Reading the interface between a nanobody and a DUF4258 protein

The starting design is a nanobody modelled against a bacterial DUF4258 domain-containing protein, which it meets mainly through CDR2 and CDR3.

Target sequence: MIRYDPHAFFQINRREILTSLVEETIANPDKIETKGNKCSFLKCYPERRKMLRVVTREDDHEYVITAYFDRRKPCG

Starting nanobody: QVQLVESGGGLVQAGGSLRLSCAASRRISDNFAVAWFRQAPGKEREFVAKIILITDSATYGDSVKGRFTISRDKGKNTVYLQMDSLKPEDTAVYYCAAIELTSEYRPGGEYDYWGQGTQVTVSS

Numbering is sequential along each chain. In CDR2, binder K50 hydrogen-bonds to target N28, while binder I52, I54, T55 and S57 cover target A27, P29, I32, F41 and H61. CDR3 follows the target strand from D30 to I32, and CDR1 also touches I32. All structures and binding effects here are computed, with nothing measured experimentally. Each trial makes one swap in the baseline, the best nanobody so far.

Q: Binder T102 rests on target I32 and makes a backbone hydrogen bond to target K31. What does T102→D do?

A: It is expected to hurt badly, and no reliable pose emerges. A charge beside hydrophobic I32 may be costly.

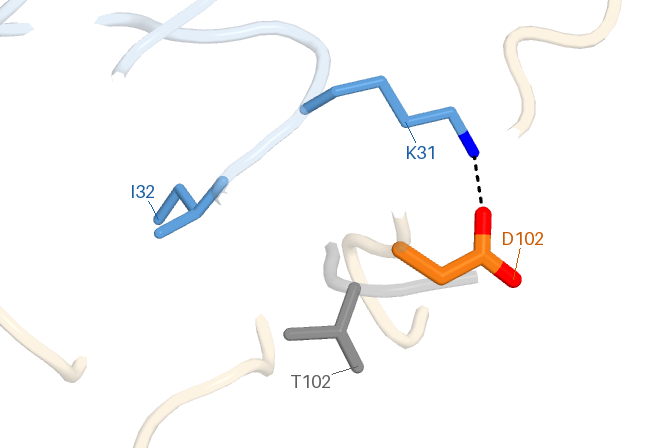
T102→D, with the old side chain gray, the new one orange, and target K31 and I32 blue. Each close-up shows one of several predicted models, with close polar atoms joined by dashes; a bond that most other predictions lack is treated as absent in the text.

Q: Binder L101 lies against target K31 and I32, bonding backbone to backbone with I32. How does L101→N fare?

A: The variant is predicted to bind far worse and cannot be placed with confidence. Asparagine, though similar in size, probably cannot reproduce leucine's nonpolar fit.

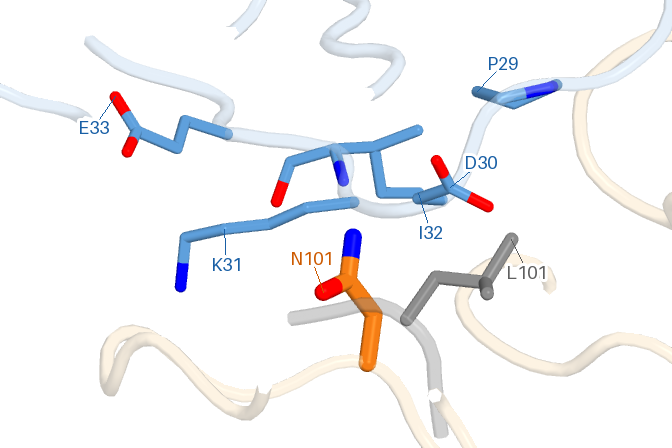
L101→N laid onto the baseline pose, beside target P29 through E33.

Q: Binder N31 touches target I32. What happens when N31→G removes its side chain?

A: The modelled interface improves, and G31 enters the baseline. Glycine makes no lasting target contact, so contacts do not explain the gain. Perhaps its flexibility eases the CDR1 loop.

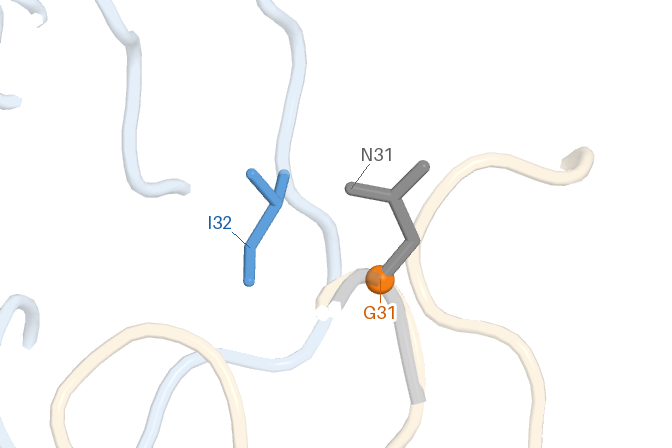
N31→G beside target I32.

Q: In this baseline, binder T55 meets target F41 and H61. What comes of T55→V?

A: This is predicted to boost binding and is carried forward. Valine keeps F41, although its H61 contact drops out here, as does binder L101's with target K31. A methyl in place of a hydroxyl plausibly suits the phenyl ring.

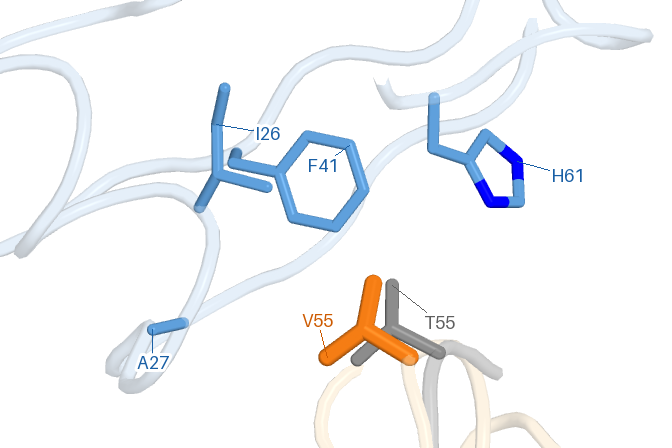
T55→V among target I26, A27, F41 and H61.

Q: Binder E104 only grazes target K31. Does E104→D matter?

A: Predicted binding is about the same, so E104 stays. Aspartate forms a salt bridge with K31, but the cost of shedding water may cancel the benefit.

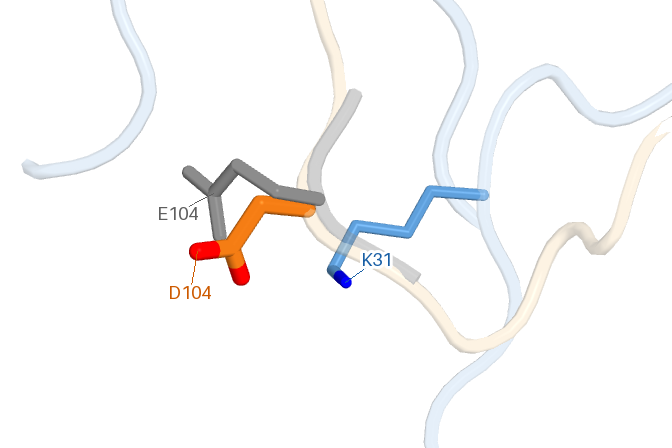
E104→D beside target K31.

Q: Binder Y105 leans on target D30 and M51. What about Y105→D?

A: The swap is expected to reduce affinity. Aspartate holds no steady contact, and although binder T102 gains packing on target I32, binder E104 comes near the like-charged target E33. Lost ring packing and repulsion may both contribute.

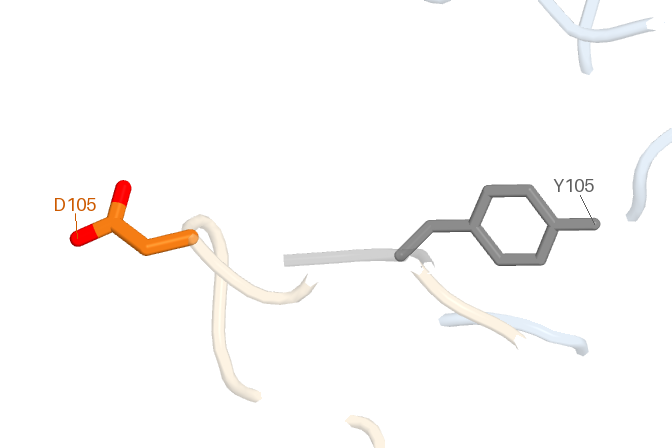
Y105→D, with the old binder laid onto the new pose and no target residue near enough to draw.

Q: Binder I52 sits against target P29. Where does I52→Q lead?

A: The modelled interface deteriorates sharply. Glutamine keeps P29 and hydrogen-bonds to the backbone of target I26, but binder V55 loses target F41. The added bond apparently cannot repay the disturbed hydrophobic packing.

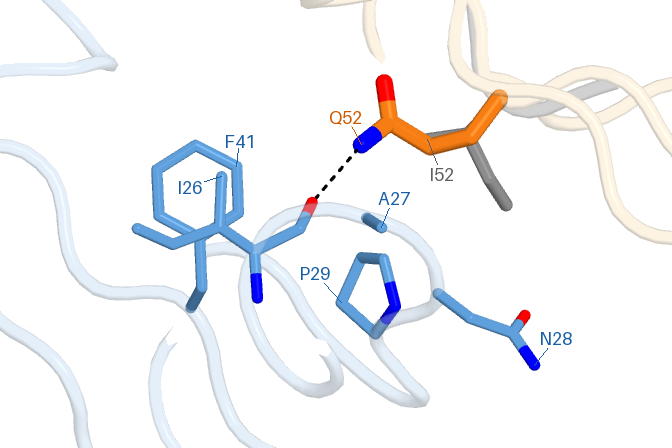
I52→Q with target I26 through P29 and F41.

Q: Binder I54 nestles among target I32, F41 and H61. What is the effect of I54→M?

A: Expected affinity hardly moves, and I54 remains. Methionine reaches the same residues, while binder L101 regains target K31. A flexible nonpolar chain seems an adequate substitute.

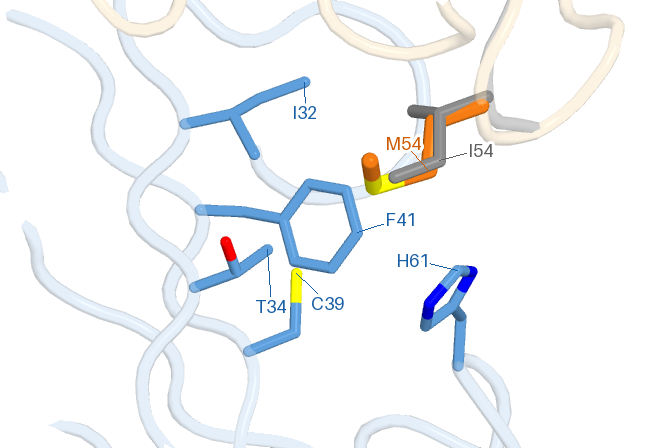
I54→M among target I32, T34, C39, F41 and H61.

Q: Binder T59 just brushes target N28. How does T59→I turn out?

A: It is expected to help, and I59 joins G31 and V55 in the baseline. Isoleucine packs against N28, and binder Y105 picks up target C44. More nonpolar surface probably makes a snugger fit.

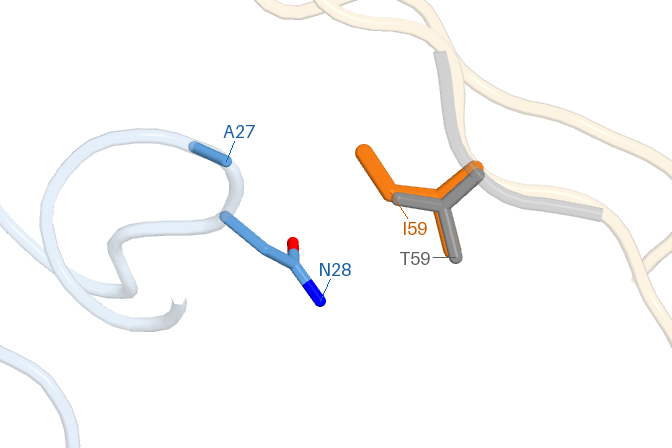
T59→I beside target A27 and N28.

Q: Binder S57 touches target A27 and hydrogen-bonds to its backbone. What follows from S57→A?

A: The swap is predicted to diminish binding greatly, leaving no dependable pose. Alanine lacks only the hydroxyl, which suggests that this bond is an anchor.

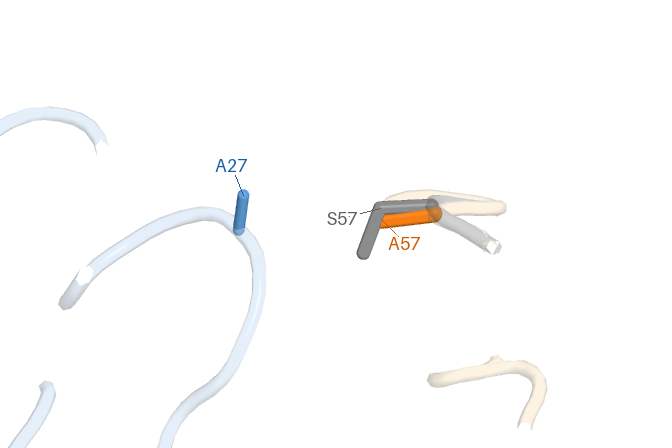
S57→A laid onto the baseline pose, beside target A27.

Q: Binder S103 makes a backbone hydrogen bond to target K31. What does S103→T change?

A: Predicted binding holds level, and serine is retained. The bond persists, presumably because it depends little on the side chain.

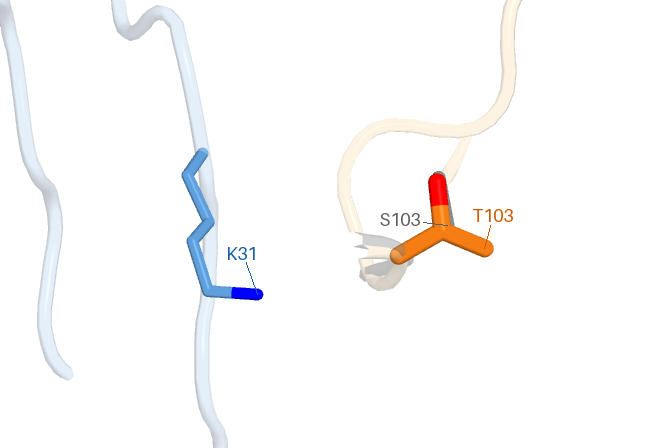
S103→T beside target K31.

Q: Binder L101 now has its packing and backbone bond with target I32. How does L101→R compare?

A: Far worse binding is predicted, with no trustworthy placement. Arginine's length and charge probably fit poorly against this strand.

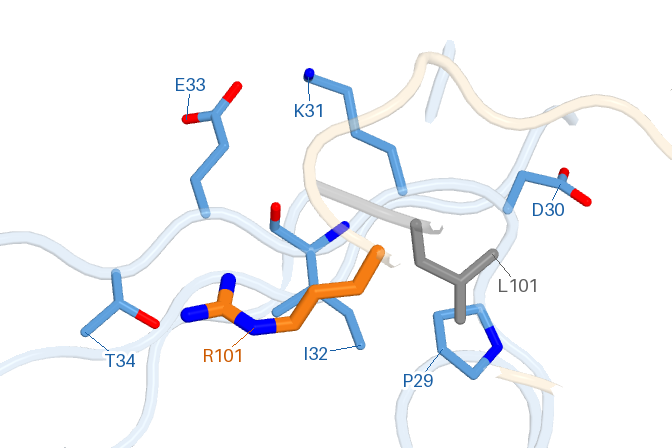
L101→R laid onto the baseline pose, beside target P29 through T34.

Q: Binder E104 still skims target K31. What if E104→Q removes its charge?

A: The swap is expected to be neutral and is not kept. Glutamine also skims K31, while binder Y105 loses target C44. The charge seems to contribute little.

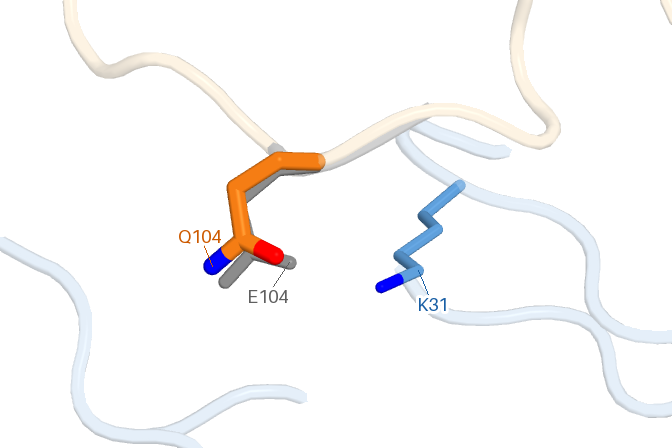
E104→Q beside target K31.

Q: L101→V puts a shorter nonpolar side chain where the binder's leucine meets target I32. What results?

A: It is expected to reduce affinity severely, and the pose becomes uncertain. Hydrophobicity alone appears insufficient, since valine branches nearer the backbone and lacks leucine's reach.

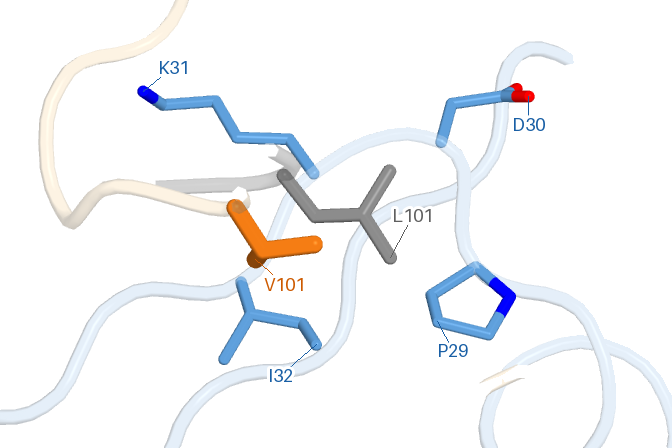
L101→V laid onto the baseline pose, beside target P29 through I32.

Q: And L101→E, which replaces that same leucine against target I32 with an acid?

A: This variant is predicted to bind much worse and finds no convincing pose. Any attraction to nearby target K31 seems unable to replace leucine's fit.

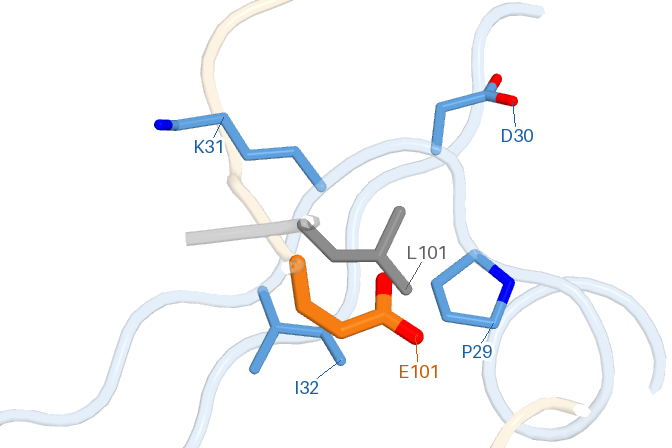
L101→E laid onto the baseline pose, beside target P29 through I32.

Q: Binder I59 rests against target N28. Does I59→V make a difference?

A: The modelled interface is about as good, and I59 stays. Valine keeps the contact, so either branched nonpolar residue seems to serve.

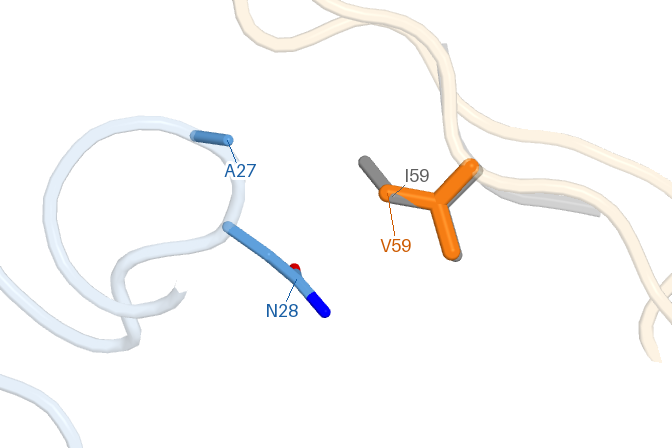
I59→V beside target A27 and N28.

Q: Binder I99 has no persistent contact with the target. What should we expect of I99→E?

A: It is expected to hurt greatly, with no reliable pose. Direct contacts offer no explanation. Glutamate might repel nearby target D30 or unsettle the shape of CDR3.

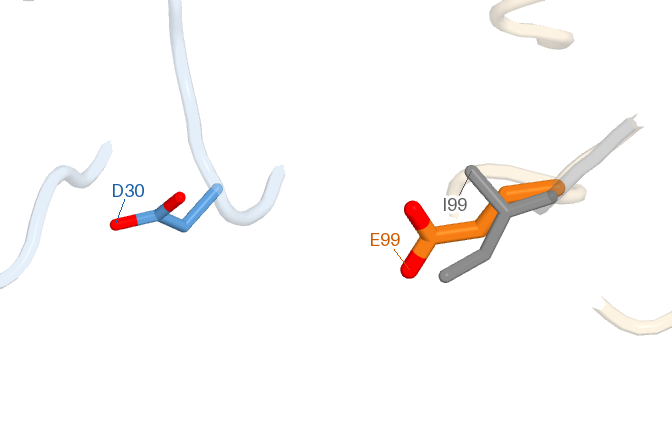
I99→E laid onto the baseline pose, near target D30.

Q: Binder S57 bonds to the backbone of target A27. How does S57→D do?

A: Binding is predicted to diminish steeply, and the variant cannot be confidently placed. Serine may donate its hydrogen bond to a carbonyl, something a charged aspartate cannot do.

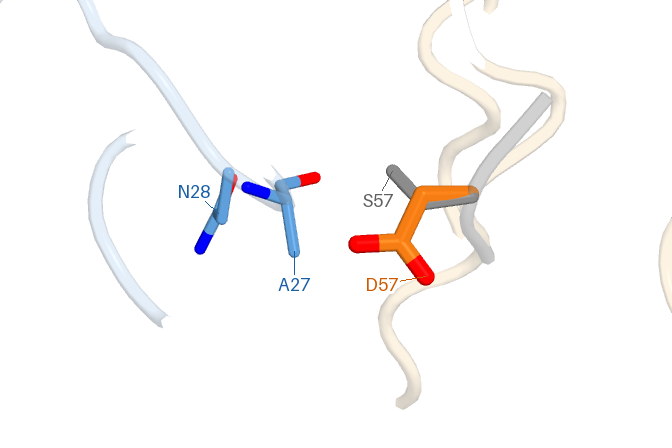
S57→D laid onto the baseline pose, beside target A27 and N28.

Q: Binder I54 contacts target I32, F41 and H61. What does I54→Y bring?

A: The modelled interface deteriorates. Tyrosine keeps those partners, adds target C39 and hydrogen-bonds to target E58, while binder Y105 trades target C44 for C75. The added contacts do not explain the loss, though the rigid ring may strain the fit.

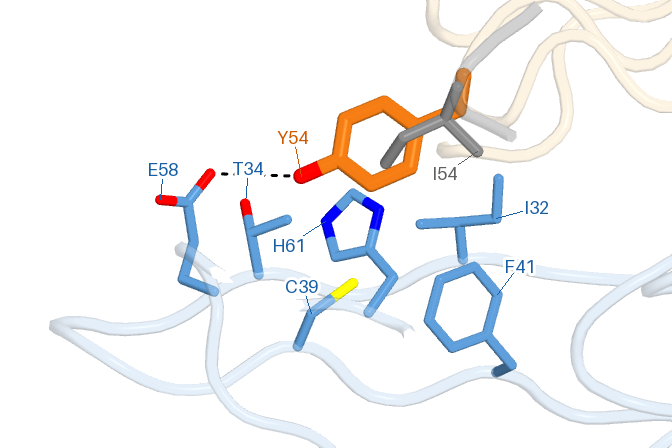
I54→Y among target I32, T34, C39, F41, E58 and H61.

The best design carries N31→G, T55→V and T59→I. It has a confidently modelled interface and is predicted to bind far better than the start.

Final nanobody: QVQLVESGGGLVQAGGSLRLSCAASRRISDGFAVAWFRQAPGKEREFVAKIILIVDSAIYGDSVKGRFTISRDKGKNTVYLQMDSLKPEDTAVYYCAAIELTSEYRPGGEYDYWGQGTQVTVSS

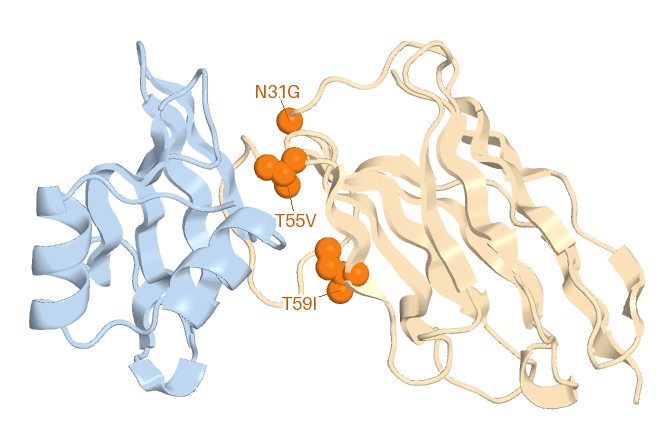
The final complex, with the target pale blue, the binder pale orange and the side chains that differ from the start as orange spheres.

In the binder's CDR2, the predictions favor moderately sized nonpolar side chains: isoleucine at 52 on target P29, isoleucine or methionine at 54 and valine at 55 around target F41 and H61, and isoleucine or valine at 59 on target N28. Serine is preferred at 57 for its bond to the backbone of target A27. Binder K50 keeps its bond to target N28 but is untested.

Along the target strand, the predictions favor leucine at binder 101 against target I32, threonine at 102, and tyrosine at 105 over target D30, C44 and M51. Glycine is favored at binder 31, while 103 and 104 tolerate conservative swaps. They argue against acids at binder 57, 99, 101, 102 and 105, glutamine at 52, tyrosine at 54, and giving up S57 or L101. An extra hydrogen bond or salt bridge does not by itself improve predicted binding here, and well-fitting nonpolar packing appears to matter more.